Interviewer: The target is a nucleotide-binding universal stress protein of the UspA family, from Bacillaceae: MKKKYLVPVDGSDHSLRALEYAIEHAKETGSGILLVHVQPEYNTHNIRRFITKEQIKEYQQEMAEEAFRATEPLLAQSDVPAEKVMLTGIASDEICRLARTEKVKGIIMGSRGLGRVKGSVLGSISYSVLHTADVPVTVVP

The starting nanobody, numbered sequentially along its chain, is: QLQLVESGGGLVQAGGSMRLSCAASRNIDNYVIGWHRQAPGKQRELVAKIVHKFTDYADSVKGRFTISRDNTKNTVYLQMNSLKVEDTAVYYCAAVELDTDPLYWGQGTQVTVSS

Predicted starting complex, target first:
């Protein structure tokens, strides 16, 4: 079985550059790609005043679909096999857990995402993954 | 702290139109923003909400009200058409920050629909 690179995606330019890098490395190594998008669980009191549990699920699904749709042009240019997984939870925890259960070759991710991290070259998710992961992590600028 | 300032309320005849504005003190990309209203003697109710590109409306206003946003001005709008006397209320802008869940309210703007 060919091993996979795990690529977290959120639709940002950083995540798409990371995917582009991962596609080239997967081609060179005969590897596949496992795309992951992680949504927060939005299960707090104030959010629930605005949105029902069902609406939260619909929002999470649409955000994942947008993130995956953003990857389609890059994937279409390549024969590298790709799988897509949506998860809900704490992003760094879910990414690292998926990397272990899927026995990935490594995690390839952007240095930042859609989040608002100021004064740092690394976003909070990439920083946490670097501290937690059991496999090599490549951070693409 | 996020500050919200409503404007655009006033007196309007039934069947008329009015646009409310909610100006935020900072970027609103990571917020669920909603319009609530409170008529005299009634509980405050959610009327319309927007998060990212998704909008939703209370059944009582569907087809008549439209929520929208202008991120360059950090402003959310409520366009109210075909107004009815029962739309008379104080309208409040509210925002919940995604991820961290703080809730912010504006001071409200009065809308009065006369027959």
């Amino acid at each position: 079985m060919k091993k996979k690179y795990l690529v977290p995606v959120d639709g940002s330019d950083h995540s798409l550059r990371a995917l582009e890098y991962a596609i080239e490395h997967a081609k060179e190594t005969g590897s596949g790609i496992l795309l992951v998008h992680v949504q927060p669980e939005y299960n707090t009191h104030n959010i629930r005043r605005f949105i029902t549990k069902e609406q939260i699920k619909e929002y999470q699904q649409e955000m994942a679909e947008e993130a995956f749709r953003a990857t389609e042009p890059l994937l279409a240019q390549s024969d590298v096999p790709a799988e897509k997984v949506m998860l809900t939870g704490i992003a760094s925890d879910e990414i690292c857990r998926l990397a272990r259960t899927e026995k990935v070759k490594g995690i390839i991710m952007g240095s930042r995402g859609l989040g608002r991290v100021k004064g740092s070259v690394l976003g909070s998710i990439s920083y946490s993954v670097l501290h937690t992961a059991d496999v090599p992590v490549t951070v693409v600028p | 702290q996020l500050q919200l300032v409503e404007s655009g309320g006033g007196l309007v005849q039934a069947g008329g139109s009015m646009r409310l504005s909610c100006a935020a003190s900072r970027n609103i990309d990571n917020y669920v923003i909603g319009w609530h209203r409170q008529a005299p003697g009634k509980q405050r109710e959610l009327v319309a909400k927007i998060v990212h590109k998704f909008t939703d409306y209370a059944d009582s206003v569907k087809g008549r009200f439209t929520i929208s946003r202008d991120n360059t001005k950090n402003t959310v709008y409520l366009q109210m058409n075909s107004l009815k006397v029962e739309d008379t209320a104080v309208y409040y802008c509210a925002a919940v920050e995604l991820d961290t869940d703080p809730l912010y309210w504006g001071q409200g703007t009065q809308v009065t629909v006369s027959s």

Designer: Every structure and binding effect here is computed, not measured.

Interviewer: The first trial is Asp99→Asn, in the binder's CDR3. What does the aspartate touch, and what happens?

Designer: Its contacts are unknown, since the starting design has no reliable placement on the target. The mutation is predicted to be neutral, so the starting design remains the parent sequence, our running best. Asn99 only grazes target Pro40 and Tyr42.

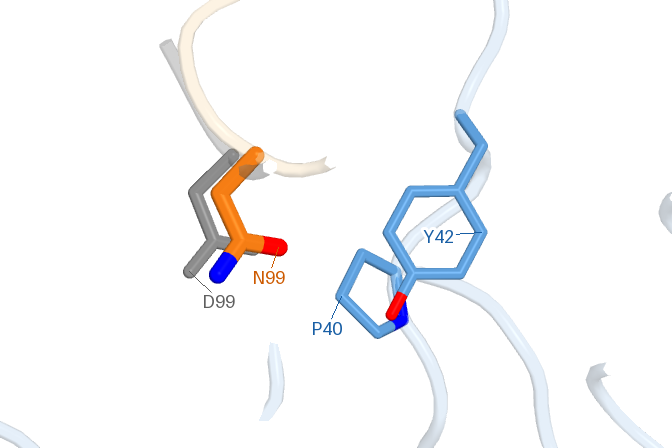
Asp99→Asn with target Pro40 and Tyr42, showing the old side chain in gray, the new one in orange and target residues in blue. Here and below, any dashes link polar atoms that lie close in one sampled model; the text goes by what most predictions agree on, which may be fewer bonds.

Interviewer: What about Val32→Glu in CDR1?

Designer: The valine's partners are likewise uncertain. Glutamate is predicted to be deleterious and is dropped. The variant cannot be placed confidently either, so I can only suggest that charge suits this position poorly.

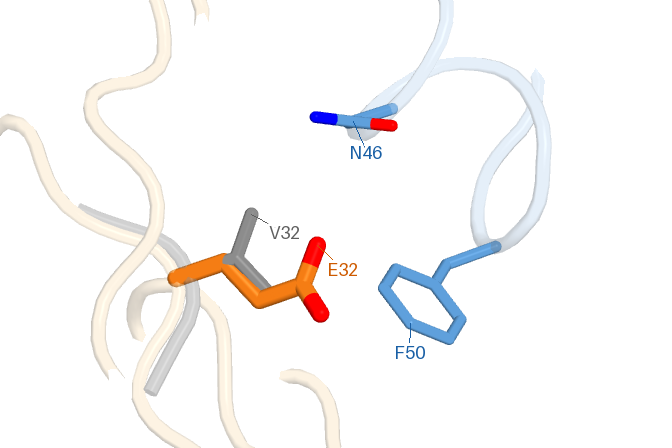
Val32→Glu with target Asn46 and Phe50, the old binder laid onto the new pose.

Interviewer: And Asn30→Gln, in the same loop?

Designer: Asn30 has no contacts I can trust. Lengthening its amide side chain is predicted to be harmless, but brings no gain, and the parent sequence stays. The placement remains unresolved.

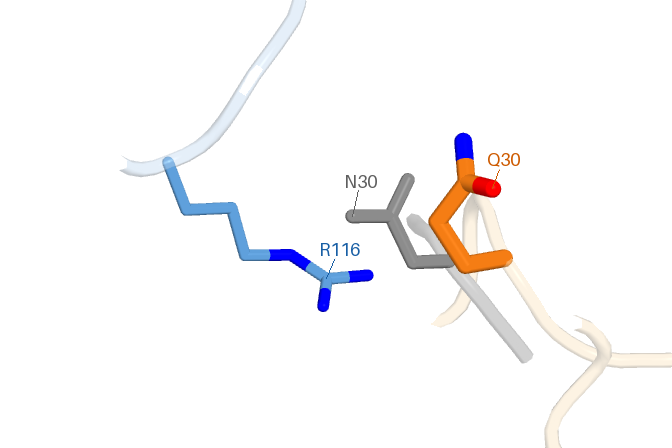
Asn30→Gln with target Arg116.

Interviewer: How does Asp56→Gln + Asp101→Phe fare?

Designer: These aspartates sit in CDR2 and CDR3, with no dependable contacts at this stage. The pair is predicted to be harmful and is discarded. It removes two negative charges, but no reliable structure explains the result, and neither mutation can be blamed alone.

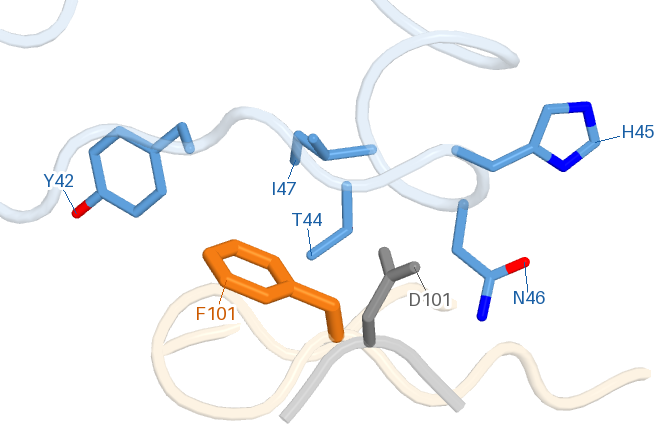
Asp101→Phe with target Tyr42, Thr44, His45, Asn46 and Ile47.

Interviewer: What does Pro102→Tyr do in CDR3?

Designer: The proline's contacts cannot be assigned. Tyrosine is predicted to be beneficial and enters the parent sequence. The binder now has a credible pose, yet Tyr102 makes no consistent contact with the target. Proline restricts the backbone, so replacing it may let the loop take a more suitable shape.

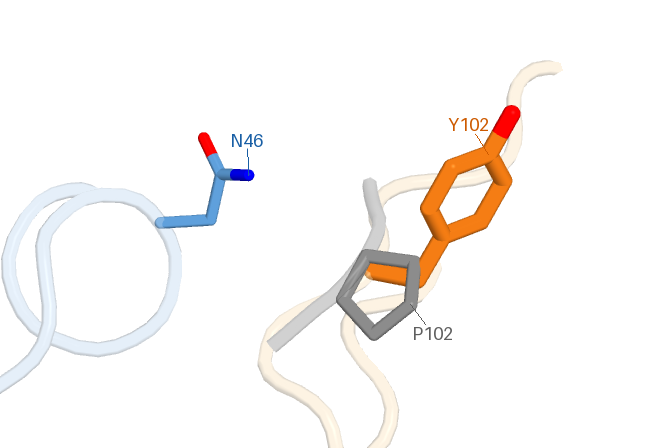
Pro102→Tyr with target Asn46.

Interviewer: Next is Val51→Glu, in CDR2.

Designer: Binder Val51 rests against target Tyr59. The mutation is predicted to be strongly deleterious, so valine stays. The pose becomes uncertain again, probably because a carboxylate is costly to remove from water and press against an aromatic ring.

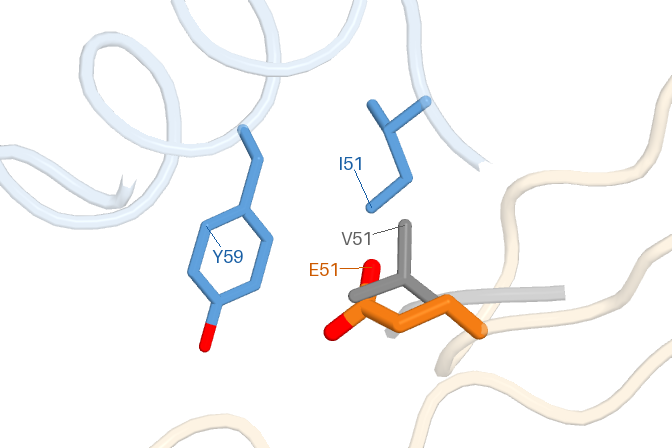
Binder Val51→Glu with target Ile51 and Tyr59.

Interviewer: What about Val32→Ile + Glu97→Asp?

Designer: Val32 lies against target Phe50 and Ile51, while Glu97, in CDR3, has no stable partner on the target. Together the mutations are predicted to be helpful, and both are carried forward. Ile32 keeps the valine's contacts and also reaches target Ile47, which Asp97 just brushes. Binder Lys53 loses its packing against target Glu62. Fuller coverage of the hydrophobic patch is a plausible reason, though the trial does not separate the two mutations.

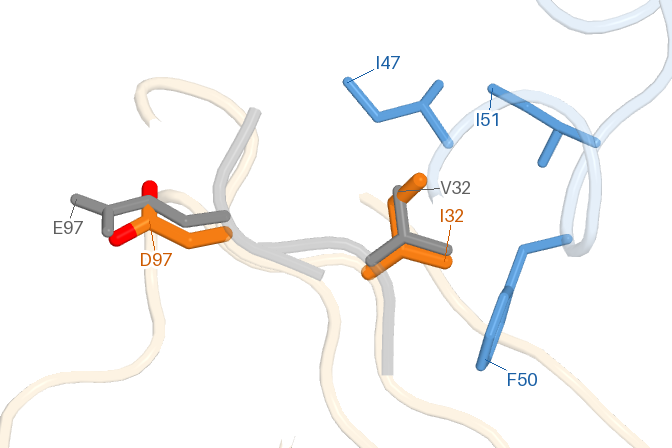
Val32→Ile + Glu97→Asp with target Ile47, Phe50 and Ile51.

Interviewer: And Phe54→Leu, in CDR2?

Designer: The phenylalanine leans on Glu58, Tyr59 and Glu62 along a target helix. Leucine is predicted to be beneficial and joins the parent sequence. It settles against target Gln55 and Glu58, suggesting that a smaller aliphatic side chain fits this stretch better than a rigid ring.

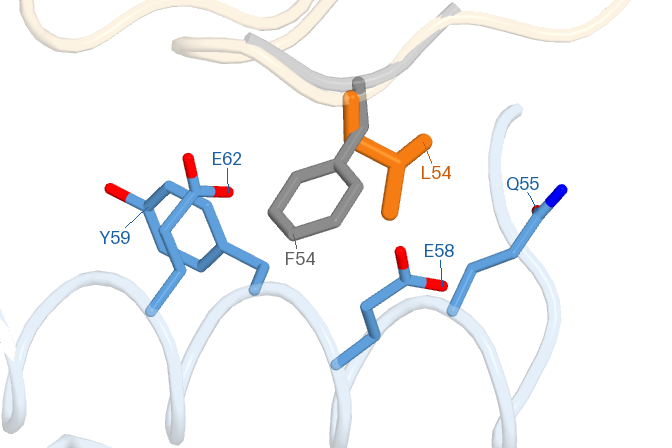
Phe54→Leu with target Gln55, Glu58, Tyr59 and Glu62.

Interviewer: Back in CDR3, what comes of Val96→Glu + Leu98→Asp?

Designer: Val96 touches target Asn46, Ile47 and Phe50, and Leu98 touches target Tyr42, Ile47 and Tyr59. The combination is predicted to be very harmful and is rejected. No trustworthy pose remains. Two negative charges probably cannot be accommodated on this largely nonpolar surface, though each one's share is unknown.

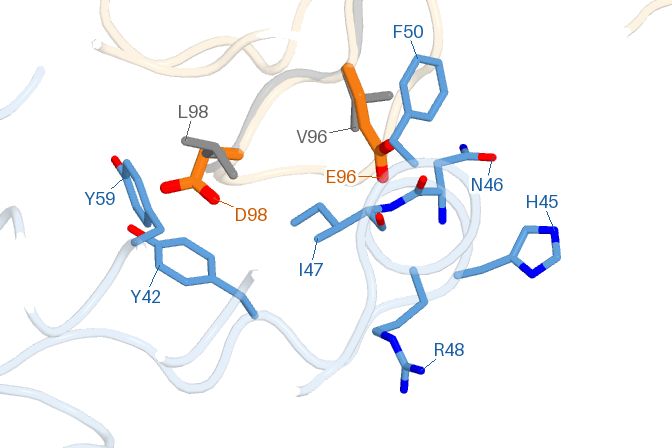
Val96→Glu + Leu98→Asp laid onto the earlier design's pose, with target residues including Tyr42, Asn46, Ile47, Phe50 and Tyr59.

Interviewer: What happens with Asp101→Gln?

Designer: Asp101 nestles against target Thr44 and Asn46. It hydrogen-bonds to Thr44 and to the target backbone at His45, Asn46 and Ile47, while its own backbone bonds to Asn46. The change is predicted to be deleterious, so aspartate stays. Gln101 keeps the Thr44 bond and the one from its own backbone, and touches target Thr44 and Ile47. However, the side chain's bonds to the target backbone vanish, and binder Leu98 loses contact with Ile47. The short, charged aspartate likely caps the start of this target helix, where backbone NH groups need acceptors.

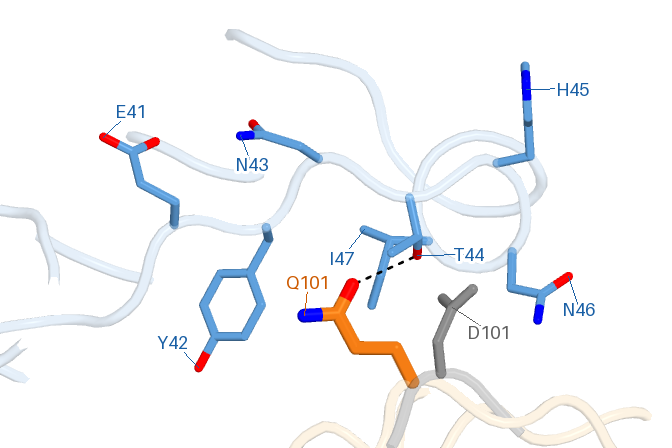
Asp101→Gln with the target segment from Glu41 to Ile47.

Interviewer: How about Leu54→Ile?

Designer: Leu54 sits against target Gln55 and Glu58. Its isomer is predicted to be neutral, leaving the parent sequence unchanged. Ile54 keeps Glu58 and trades Gln55 for target Tyr59, apparently an even exchange between side chains of the same size.

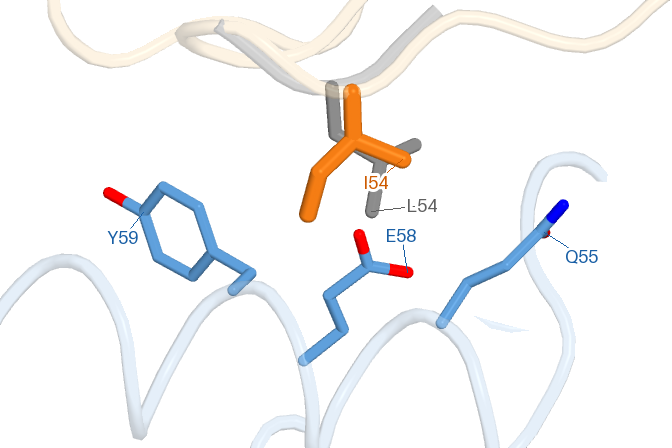
Leu54→Ile with target Gln55, Glu58 and Tyr59.

Interviewer: What does Lys53→Asn + Val96→Asn do?

Designer: Lys53, in CDR2, forms a salt bridge with target Glu66, and Val96 contacts target Asn46, Ile47 and Phe50. This pair is predicted to be strongly deleterious and is not kept. Asn53 loses the bridge and only skims target Glu62. Asn96 still meets Asn46 and Ile47, even bonding to the latter's backbone, but it loses target Phe50, as do binder Ile32 and Ala94. Binder Leu54 shifts from target Gln55 to Tyr59. The broken charge pair, the loosened packing around Phe50, or both could be responsible.

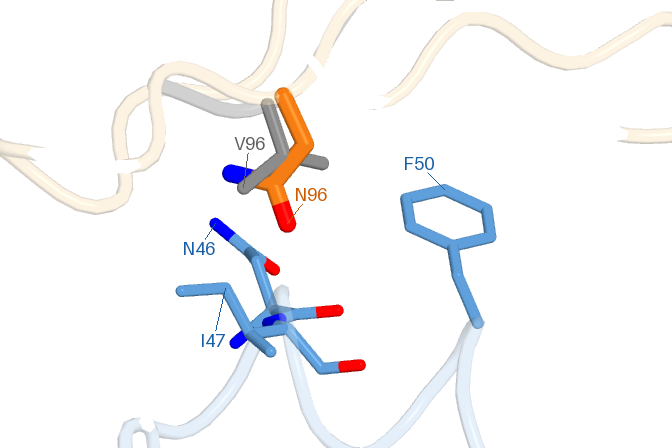
Val96→Asn with target Asn46, Ile47 and Phe50.

Interviewer: And Leu54→Tyr + Leu103→Trp?

Designer: Leu54 contacts target Gln55 and Glu58, while Leu103, in CDR3, contacts target Asn46 and Phe50. The double mutation is predicted to be very harmful, so both leucines stay. Tyr54 touches and hydrogen-bonds to Gln55 but leaves Glu58. Trp103 keeps the leucine's partners, while binder Ala94 loses Phe50. The larger rings may crowd the interface, but I cannot pin that on either one.

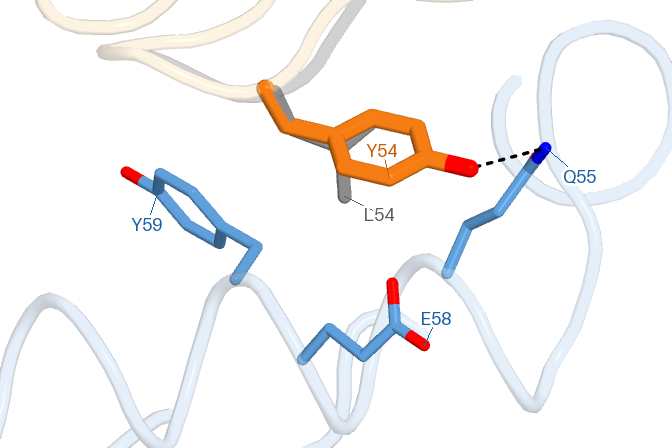
Leu54→Tyr with target Gln55, Glu58 and Tyr59.

Interviewer: What about His52→Phe, in CDR2?

Designer: His52 lies against target Tyr59, Met63 and Glu66, and hydrogen-bonds to that glutamate. Phenylalanine is predicted to be harmful and is set aside. It keeps the packing and adds target Glu62, while binder Leu54 moves from target Gln55 to Tyr59. Its ring cannot supply the hydrogen bond, and the extra packing apparently fails to compensate.

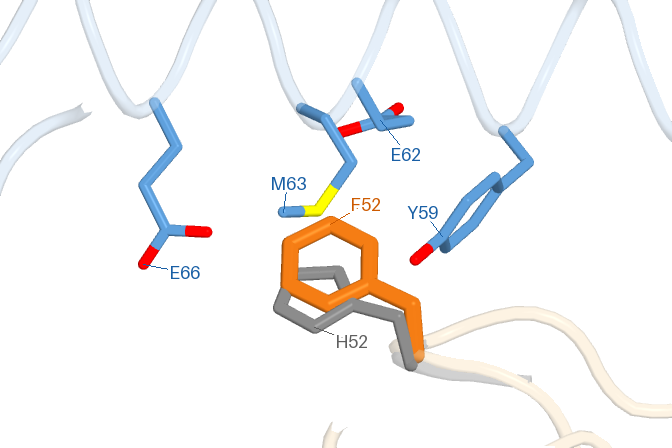
His52→Phe with target Tyr59, Glu62, Met63 and Glu66.

Interviewer: How does Ile33→Val fare in CDR1?

Designer: Ile33 has no persistent contact with the target. Shortening it is predicted to be neutral, and the parent sequence stands. Val33 makes no lasting contact either, which may explain the tolerance, although binder Leu54 again swaps target Gln55 for Tyr59.

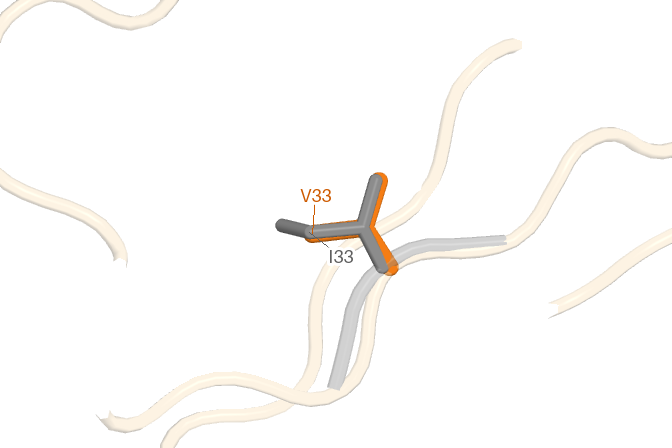
Ile33→Val, with no target residue near enough to be drawn.

Interviewer: Which design comes out best overall?

Designer: The one carrying Val32→Ile + Phe54→Leu + Glu97→Asp + Pro102→Tyr. That set is predicted to be strongly beneficial relative to the start, and the interface is modelled with moderate confidence. Its sequence is: QLQLVESGGGLVQAGGSMRLSCAASRNIDNYIIGWHRQAPGKQRELVAKIVHKLTDYADSVKGRFTISRDNTKNTVYLQMNSLKVEDTAVYYCAAVDLDTDYLYWGQGTQVTVSS

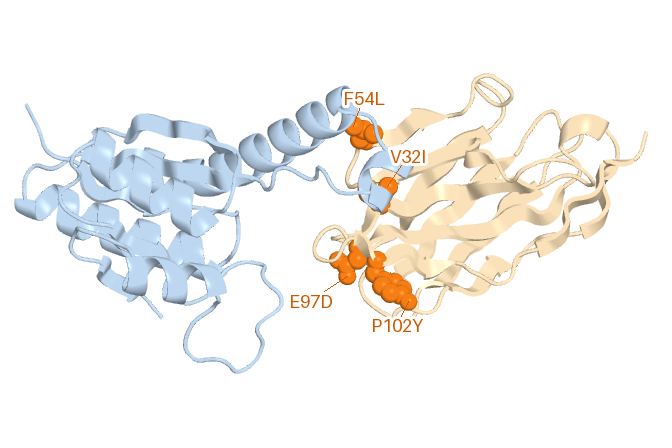
The whole final complex, with the target pale blue, the binder pale orange and side chains that differ from the start as orange spheres.

Interviewer: So what does this target want from a binder?

Designer: The predictions favor aliphatic side chains over target Ile47, Phe50, Ile51 and Tyr59. Binder Ile32, Val51, Ala94, Val96, Leu98 and Leu103 supply them, and framework His36 and Leu46 help surround Phe50. At binder position 54, leucine or isoleucine is preferred to phenylalanine, and at 102 tyrosine is preferred to proline, perhaps through loop shape.

Around that core, they favor specific polar partners: binder Asp101 for target Thr44 and the helix backbone beside it, and binder His52, possibly aided by Lys53, for target Glu66. Binder Lys49 and Asp56 also hydrogen-bond to target Gln55 in the model, though no trial isolates them. The predictions argue against putting acidic or amide side chains in the hydrophobic core, enlarging binder positions 54 and 103 together, or giving up a well-placed hydrogen bond for more packing.